# A nanobody against a DjlA domain protein

An arginine projects from a helix at the centre of this site, a positive charge beside a hydrophobic patch of leucine and valine. It belongs to the target, a co-chaperone DjlA N-terminal domain-containing protein from a Myxococcales bacterium. The binder is a nanobody of 122 residues.

Target sequence: MLDKAVSKRRFKGMLARVFSDGVVNDAEAEEVRAILSSGELTPDEVKDVIADFVQLTWRVTVADSEISEREKVRLREIVRVLEIPQSTLPPAWAEALLQP

Starting binder: QVQLQESGGGLVQAGGSLRLSCAASGTTVSNRFAGWYRQAPGKEREFVATISSGDMALYADSVKGRFTISRDNAKNTVYLQMNSLKPEDTAVYYCAVDRSDDPNSWDPDYYWGQGTQVTVSS

This is the structural model for those sequences.
């Protein structure tokens, strides 16, 4: 079995790539789910990587003075594809998505 | 006192490469969010790249595939490797390092460098 650091790096790279365009197609969503079910990482390791990615994405999104439509799509797709519980997100996340 | 010192900017022809460095003192770059932003004349500062406390990287669409952010914790330095440079990459580039080491902080609050000029000629 390969080094956990290598497996984490692969998963991080996949998250960055899959969510880079905003919209996530069915093939990309299945790619994410396949890694999640692969057993290469423990559930806790998966949770930690996802939490880091979610925080990174949010901090980048809100650091700018205005949230673009592409950024809004990206935030929505992250929640949809990764099945992120709303209770784990800052309240401002939902507020940002309601703005046209 | 925290200081972020950018270096590595300059004039380069389109298609060329530059590597920016951000050496930090008074704070560590390890286990912190860090990033690069840029500001072209007459425009607002815009996101370029960031690296999370867990070493995950995220890039603006305009630089994806051409730029790579990294850090060297032993040198307390954050890097931006810029390849395939275009005239529209011309800007002052700023290093940003998170003031907080709290992994549960959602609000970005950064120390900022003074900036380094990157000019890409056509």
């Amino acid at each position: 079995m390969l080094d956990k650091a290598v497996s984490k790096r692969r998963f991080k790279g996949m998250l960055a790539r899959v969510f880079s365009d905003g919209v996530v197609n069915d093939a990309e969503a299945e790619e994410v789910r396949a890694i999640l079910s692969s057993g290469e990482l423990t559930p806790d390791e998966v949770k930690d990587v996802i939490a880091d990615f979610v925080q990174l994405t949010w901090r980048v999104t809100v650091a700018d003075s205005e949230i673009s439509e592409r950024e809004k799509v990206r935030l929505r797709e992250i929640v949809r594809v990764l099945e992120i519980p709303q209770s784990t997100l800052p309240p401002a996340w939902a507020e940002a998505l309601l703005q046209p | 006192q925290v200081q972020l010192q950018e270096s590595g900017g300059g004039l380069v022809q389109a298609g060329g490469s530059l590597r920016l460095s951000c050496a930090a003192s008074g704070t560590t770059v390890s286990n912190r969010f860090a990033g690069w932003y840029r500001q072209a004349p007459g425009k607002e500062r815009e996101f370029v790249a960031t690296i999370s406390s867990g070493d995950m990287a995220l890039y603006a669409d305009s630089v994806k595939g051409r730029f790579t952010i990294s850090r060297d914790n032993a040198k307390n330095t954050v890097y931006l490797q810029m390849n395939s440079l275009k005239p529209e990459d011309t800007a002052v580039y700023y290093c940003a390092v998170d003031r907080s080491d709290d992994p549960n902080s959602w609000d970005p609050d950064y120390y900022w460098g003074q900036g380094t000029q990157v000019t890409v000629s056509s």

Residues are numbered sequentially along each chain, not by an antibody scheme. All structures and binding effects here are computed predictions, not laboratory findings.

The binder meets the target with its three variable loops, CDR1, CDR2 and CDR3, and part of its framework. Each mutant is made from the incumbent, the best design so far, and compared with it. Mutations are always in the binder.

## Around the target's Asp52

Does changing serine 30 to arginine and serine 53 to glycine make the binder stickier? Ser30, in CDR1, has no lasting contact with the target, and Ser53, in CDR2, only grazes the target's Asp52.

Yes, the mutant is predicted to be stickier, and it becomes the incumbent. Arg30 still has no lasting contact, Gly53 still grazes Asp52, and the binder's Met56 stops resting on the target's Leu56. These contacts do not explain the gain, and neither mutation can be credited alone.

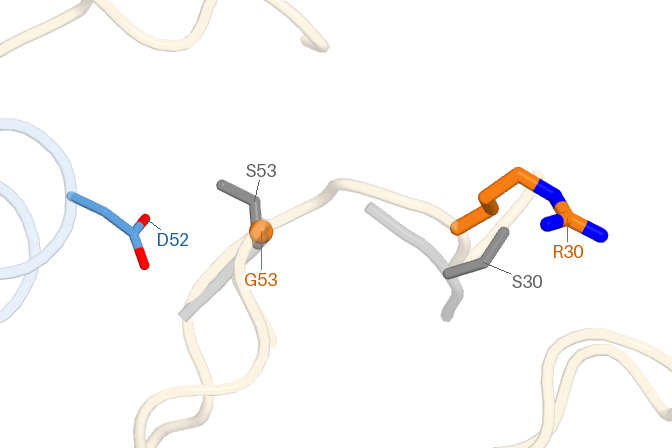
Serine 53 to glycine and serine 30 to arginine are shown with the target's Asp52, with old side chains in gray, new ones in orange and target residues in blue. Dashes in these pictures mark polar contacts in a single prediction; the text follows the consensus of the predictions, so the two can differ.

Does changing glycine 53 to arginine make the association less stable? The glycine only brushes the target's Asp52.

No, the modelled association becomes more stable, and Arg53 is carried forward with Arg30. Arg53 makes a backbone hydrogen bond to the target's Asp52 and a hydrogen bond to its Gln55, while the binder's Met56 gains contact with the target's Val49. These additions probably outweigh the cost of placing a positive charge near the target's Arg59.

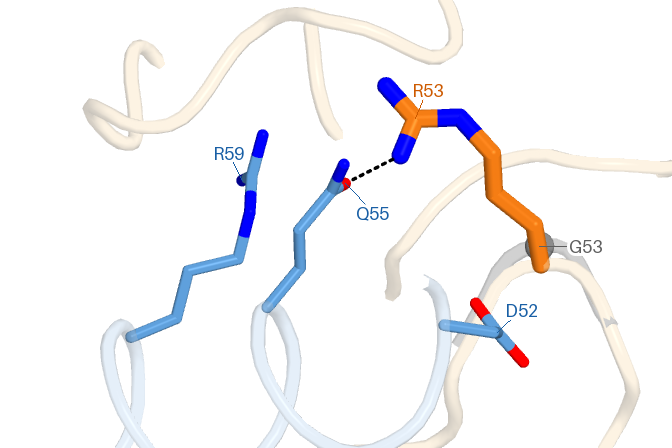
Glycine 53 to arginine is shown with the target's Asp52, Gln55 and Arg59.

## The binder's Met56 and CDR3 loop

Does changing methionine 56 to valine and tryptophan 106 to threonine hurt or help binding? Met56, in CDR2, lies against the target's Lys12, Val49, Asp52 and Phe53. Trp106, in CDR3, nestles among the target's Val54, Gln55, Trp58, Leu89 and Pro90.

It hurts predicted binding badly, and the incumbent stays. The mutant cannot be placed reliably on the target. Shrinking both side chains plausibly leaves hydrophobic surface uncovered, but their shares of the loss cannot be separated.

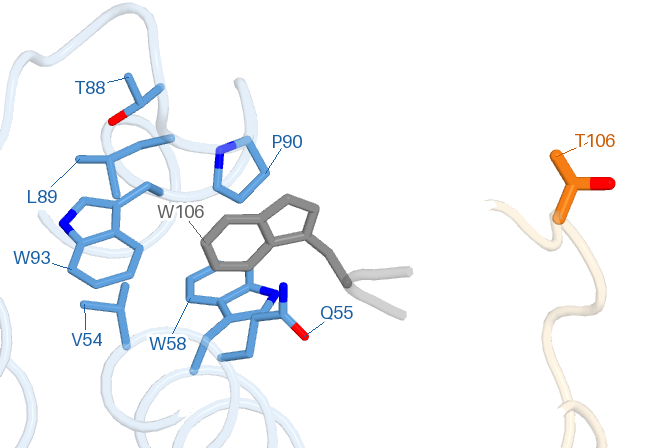
Tryptophan 106 to threonine is overlaid on the earlier design's pose, with target residues including Val54, Trp58, Leu89, Pro90 and Trp93.

Does changing tyrosine 110 to threonine make the binder stickier? This CDR3 tyrosine has only a glancing contact with the target's Arg59.

No, the mutant is predicted to be less sticky and is set aside. Thr110 has no persistent contact with the target. The aromatic ring may shelter Arg59 or support the shape of CDR3, though so faint a contact establishes neither.

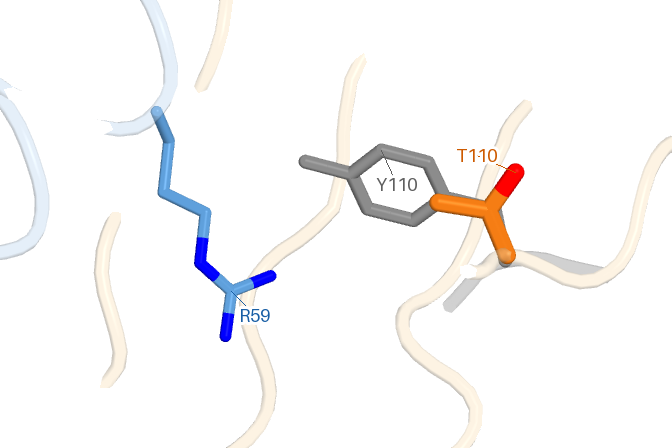
Tyrosine 110 to threonine is shown with the target's Arg59.

Does changing methionine 56 to threonine, on its own, make the association less stable? The methionine rests on the target's Lys12, Val49, Asp52 and Phe53.

Yes, the computed association is far less stable, so Met56 stays. No dependable bound arrangement emerges. Threonine is short, branched and polar, and probably cannot fill the space that a flexible, nonpolar methionine reaches. A mutation here is enough for a large loss even with the binder's Trp106 intact.

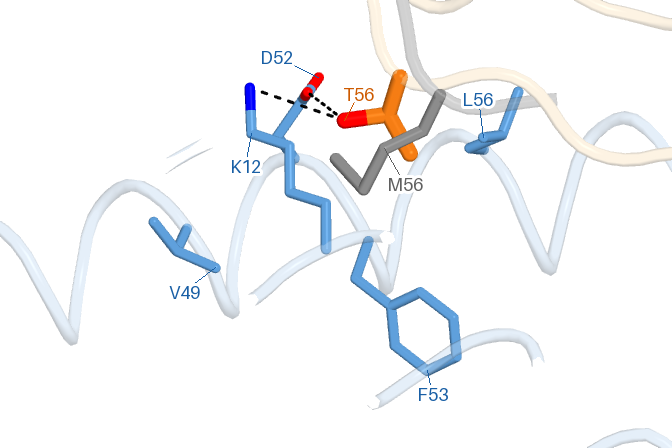
Methionine 56 to threonine is shown with the target's Lys12, Val49, Asp52, Phe53 and Leu56.

Does changing tyrosine 110 to isoleucine hurt or help binding? This again replaces the ring that skims the target's Arg59.

It greatly hurts predicted binding, and the incumbent keeps its tyrosine. Ile110 holds no steady contact, and the binder's Met56 trades the target's Val49 and Asp52 for Leu56. Hydrophobicity alone seems a poor substitute for tyrosine. The shift in another loop suggests that the binder sits differently, although the local contacts do not explain the size of the loss.

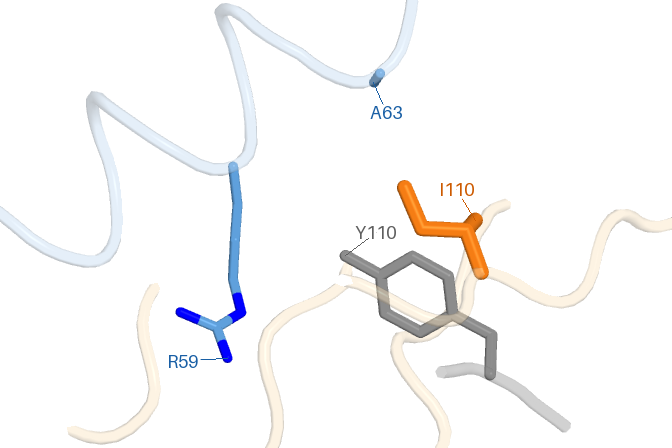
Tyrosine 110 to isoleucine is shown with the target's Arg59 and Ala63.

Does changing proline 103 to asparagine make the binder stickier? Pro103, in CDR3, makes a backbone hydrogen bond to the target's Gln55.

No, the two are predicted to be about equally sticky, and the incumbent stands. Asn103 keeps the bond, probably because a backbone contact needs no particular side chain. The binder's Arg53 is no longer close to the target's Arg59, but separating these like charges brings no evident net gain.

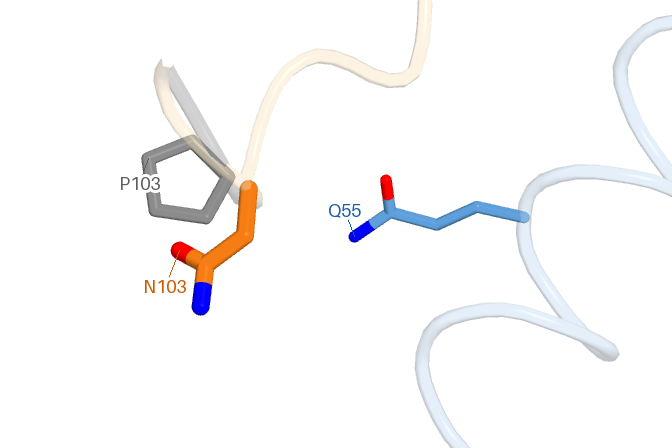
Proline 103 to asparagine is shown with the target's Gln55.

## Along the target's central helix

Does changing glycine 54 to glutamine make the association less stable? This CDR2 glycine hydrogen-bonds through its backbone to the target's Lys12 and Asp52.

No, the predicted association is more stable, and Gln54 joins Arg30 and Arg53 in the incumbent. The backbone bonds survive, while the new side chain lies against Lys12 and Asp52 and hydrogen-bonds to the backbone of the target's Asp48. Glutamine seems to suit this charged edge because it is long enough to pack and ends in a neutral amide that can bond.

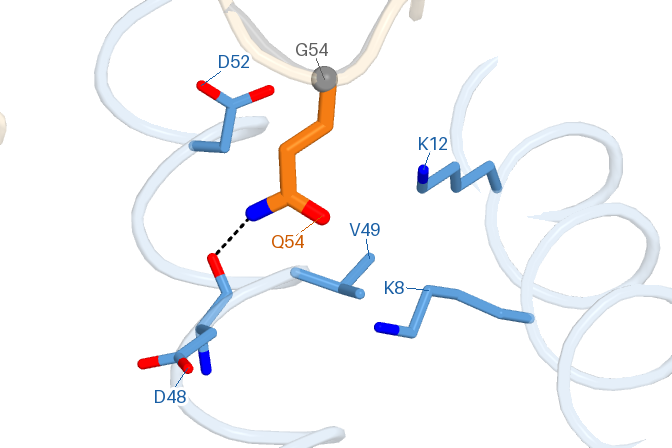
Glycine 54 to glutamine is shown with the target's Lys8, Lys12, Asp48, Val49 and Asp52.

Does changing phenylalanine 33 to lysine hurt or help binding? The CDR1 ring sits against the target's Gln55, Leu56 and Arg59.

It hurts modelled binding severely, so Phe33 is retained. The mutant has no convincing position on the target. Lysine removes a flat, nonpolar cover from Leu56 and would bring a positive charge toward Arg59, and either effect could contribute.

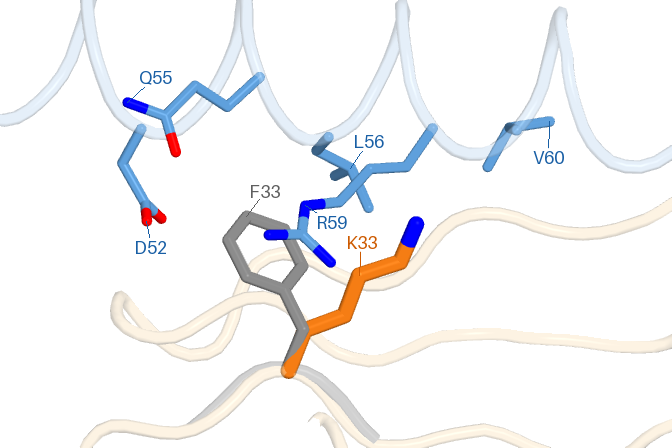
Phenylalanine 33 to lysine is overlaid on the earlier design's pose, with the target's Asp52, Gln55, Leu56, Arg59 and Val60.

Does changing proline 103 to tyrosine make the binder stickier? The proline's link to the target is its backbone bond to Gln55.

No, predicted stickiness is about the same, and the mutation is not kept. Tyr103 makes the same bond and adds no packing. Its large ring presumably points away from the target, where extra surface has little to offer.

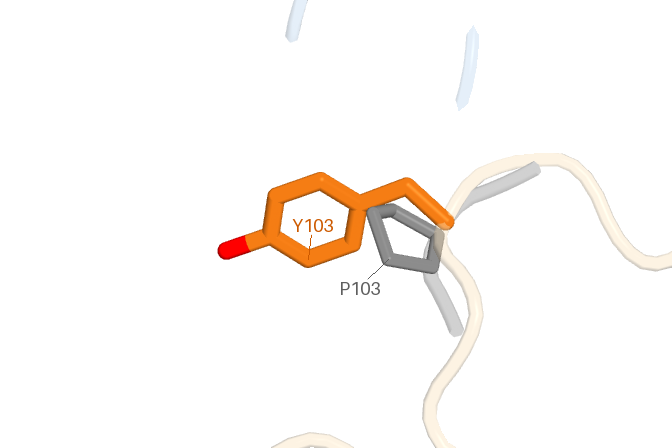
Proline 103 to tyrosine is shown, with no target residue near enough to draw.

Does changing aspartate 107 to glutamate make the association less stable? Asp107, in CDR3, only just reaches the target's Arg59.

No, computed stability is about the same, and the incumbent remains. Glu107 also only skims Arg59, although the binder's Pro108 gains contact with the target's Val62. The longer side chain keeps the charge without forming a salt bridge, which may be why little changes.

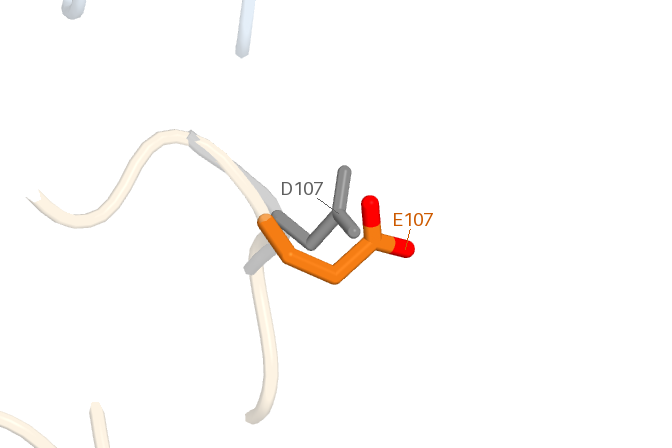
Aspartate 107 to glutamate is shown, with no target residue within drawing range.

## The CDR2 and CDR3 flanks

Does changing methionine 56 to tyrosine hurt or help binding? In the present incumbent, Met56 touches the target's Lys12, Asp52 and Phe53.

It hurts predicted binding by a wide margin, and the mutant is dropped. Tyr56 meets the target's Lys12 and Val49 but not Asp52 or Phe53, and the binder's Phe47 loses contact with the target's Ala63. Since the smaller threonine also fares badly, this spot probably selects for shape: a rigid ring may not follow a contour that methionine can.

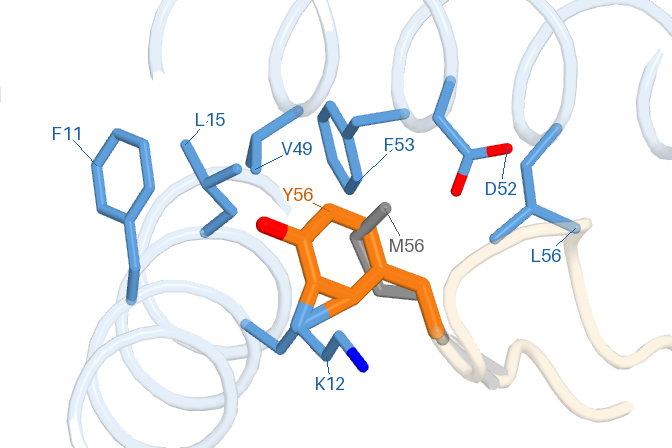
Methionine 56 to tyrosine is shown with target residues including Lys12, Val49, Asp52 and Phe53.

Does changing serine 105 to tyrosine and tyrosine 110 to leucine make the binder stickier? Ser105 makes a backbone hydrogen bond to the target's Arg59, which Tyr110 touches lightly.

No, the mutant is predicted to be far less sticky, and neither mutation is kept. Tyr105 preserves the backbone bond, Leu110 has no lasting contact, and the binder's Trp106 parts from the target's Trp93. The result fits the other replacements of Tyr110, but a cost from Tyr105 cannot be excluded.

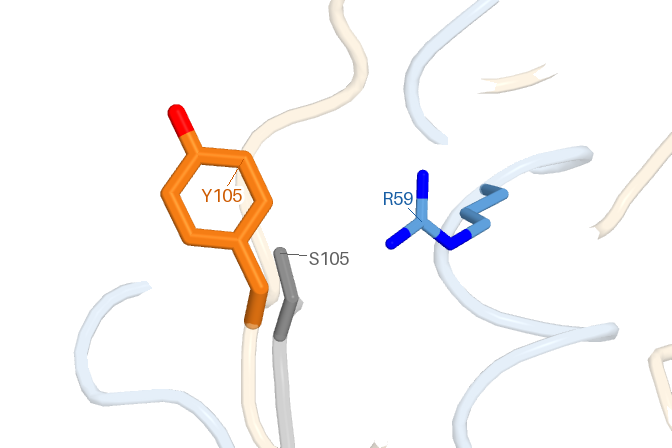
Serine 105 to tyrosine is shown with the target's Arg59.

Does changing aspartate 98 to glycine make the association less stable? Asp98, in CDR3, forms a salt bridge with the target's Arg59.

Yes, the modelled association is much less stable, so Asp98 stays. No trustworthy complex is predicted. Glycine cannot supply the negative charge that balances Arg59, a likely cause of the loss, and its flexibility may also loosen the loop.

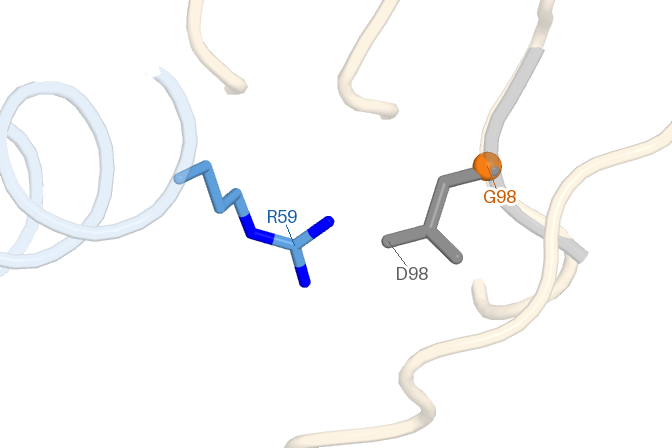
Aspartate 98 to glycine is overlaid on the earlier design's pose, with the target's Arg59.

Does changing proline 103 to serine hurt or help binding? Here the incumbent still bonds to the target's Gln55 through its backbone.

It does neither in the prediction, and the proline remains. Ser103 keeps that bond, again suggesting that the backbone matters more here than the side chain. The binder's Trp106 loses contact with the target's Trp93, so that loss need not be costly in itself.

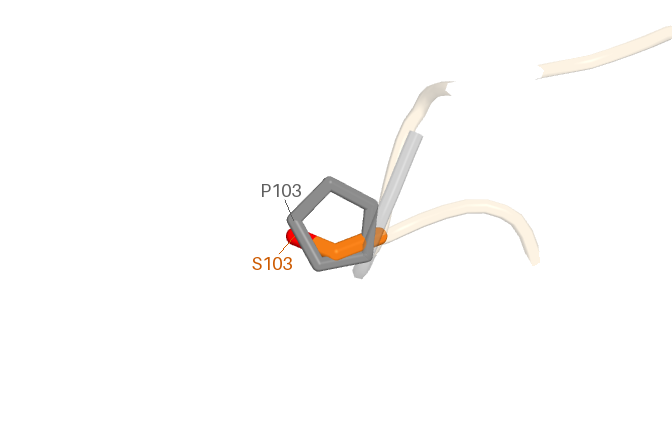
Proline 103 to serine is shown, with no target residue close enough to appear.

Does changing threonine 50 to serine and proline 103 to lysine make the binder stickier? Thr50, in CDR2, leans on the target's Leu56, while Pro103 has its backbone bond to the target's Gln55.

No, the mutant is predicted to be much less sticky, and the incumbent holds. Its placement on the target is uncertain. Serine lacks a methyl group that may matter against Leu56. However, the replacements tolerated at position 103 are all uncharged, so lysine could also be responsible.

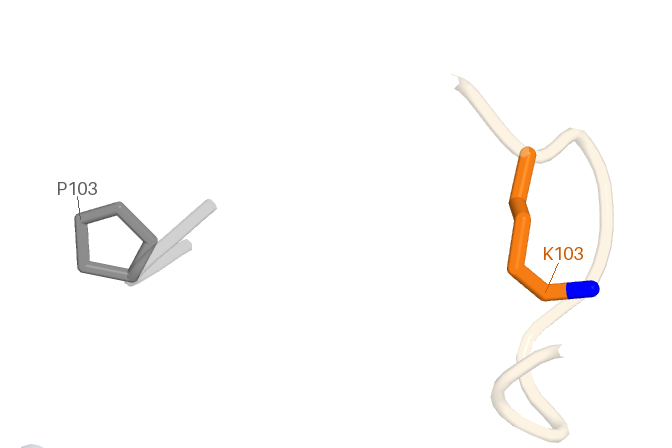
Proline 103 to lysine is overlaid on the earlier design's pose, with no target residue near enough to draw.

Does changing methionine 56 to glutamine and alanine 57 to tyrosine make the association less stable? Met56 lies on the target's Lys12, Asp52 and Phe53, and Ala57 grazes its Leu56.

Yes, the predicted association is far less stable, and both mutations are discarded. No reliable binding geometry is found. Glutamine is about as long as methionine, but its polar tip may suit Phe53 poorly, and tyrosine may crowd the loop. This mutant cannot distinguish the two explanations.

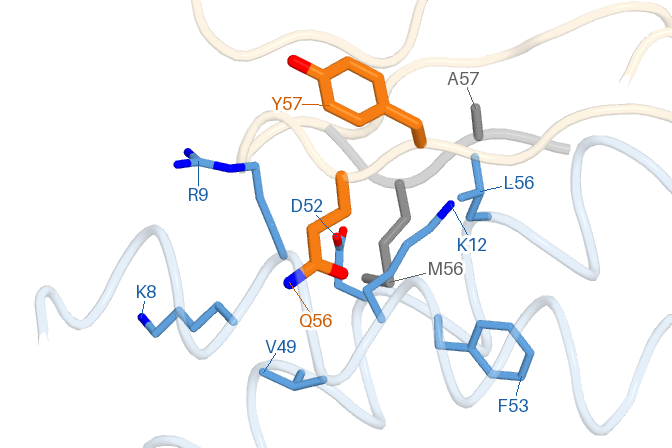
Methionine 56 to glutamine and alanine 57 to tyrosine are shown with target residues including Lys12, Asp52, Phe53 and Leu56.

## The whole interface

The best design differs from the start by serine 30 to arginine, serine 53 to arginine and glycine 54 to glutamine. It is predicted to bind far better than the starting nanobody, and its interface is modelled with confidence.

Final binder: QVQLQESGGGLVQAGGSLRLSCAASGTTVRNRFAGWYRQAPGKEREFVATISRQDMALYADSVKGRFTISRDNAKNTVYLQMNSLKPEDTAVYYCAVDRSDDPNSWDPDYYWGQGTQVTVSS

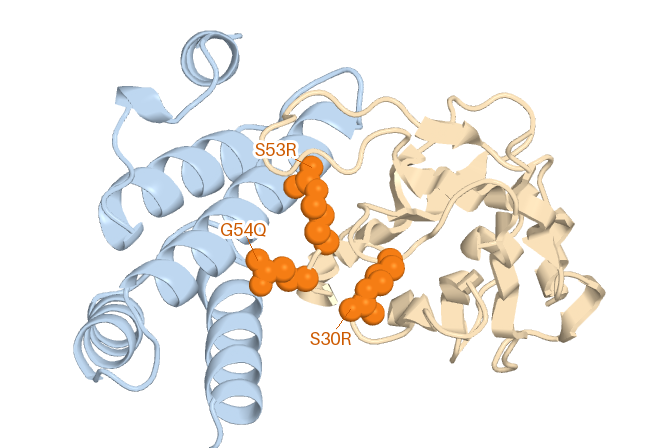
The final complex is shown with the target in pale blue, the binder in pale orange and the side chains that differ from the start as orange spheres.

The predictions favor a binder that meets the target's Arg59 with an acidic side chain at position 98 and an aromatic ring at 33. They prefer flexible, nonpolar methionine at 56, against the target's Lys12 and Phe53, and tyrosine at 110 despite its faint contact. The clearest gains come from long, hydrogen-bonding side chains in CDR2: arginine at 53 reaching the target's Gln55, and glutamine at 54 reaching its Asp48 backbone. The value of the binder's Arg30 is unresolved.

The favored design also keeps Trp106 against the target's hydrophobic patch around Trp58, and Thr50 against its Leu56, although neither is mutated alone. The binder's Tyr37, Phe47 and Leu58 cover the target's surface around Val60 and Ala63, and its Asp61 pairs with the target's Arg70, all untested here.

The predictions argue against shortening the binder's Met56 or swapping it for a ring, putting lysine at 33, removing the charge at 98, or replacing Tyr110 with a smaller branched residue. They leave room for uncharged substitutions at 103 and glutamate at 107, with no expected gain in binding.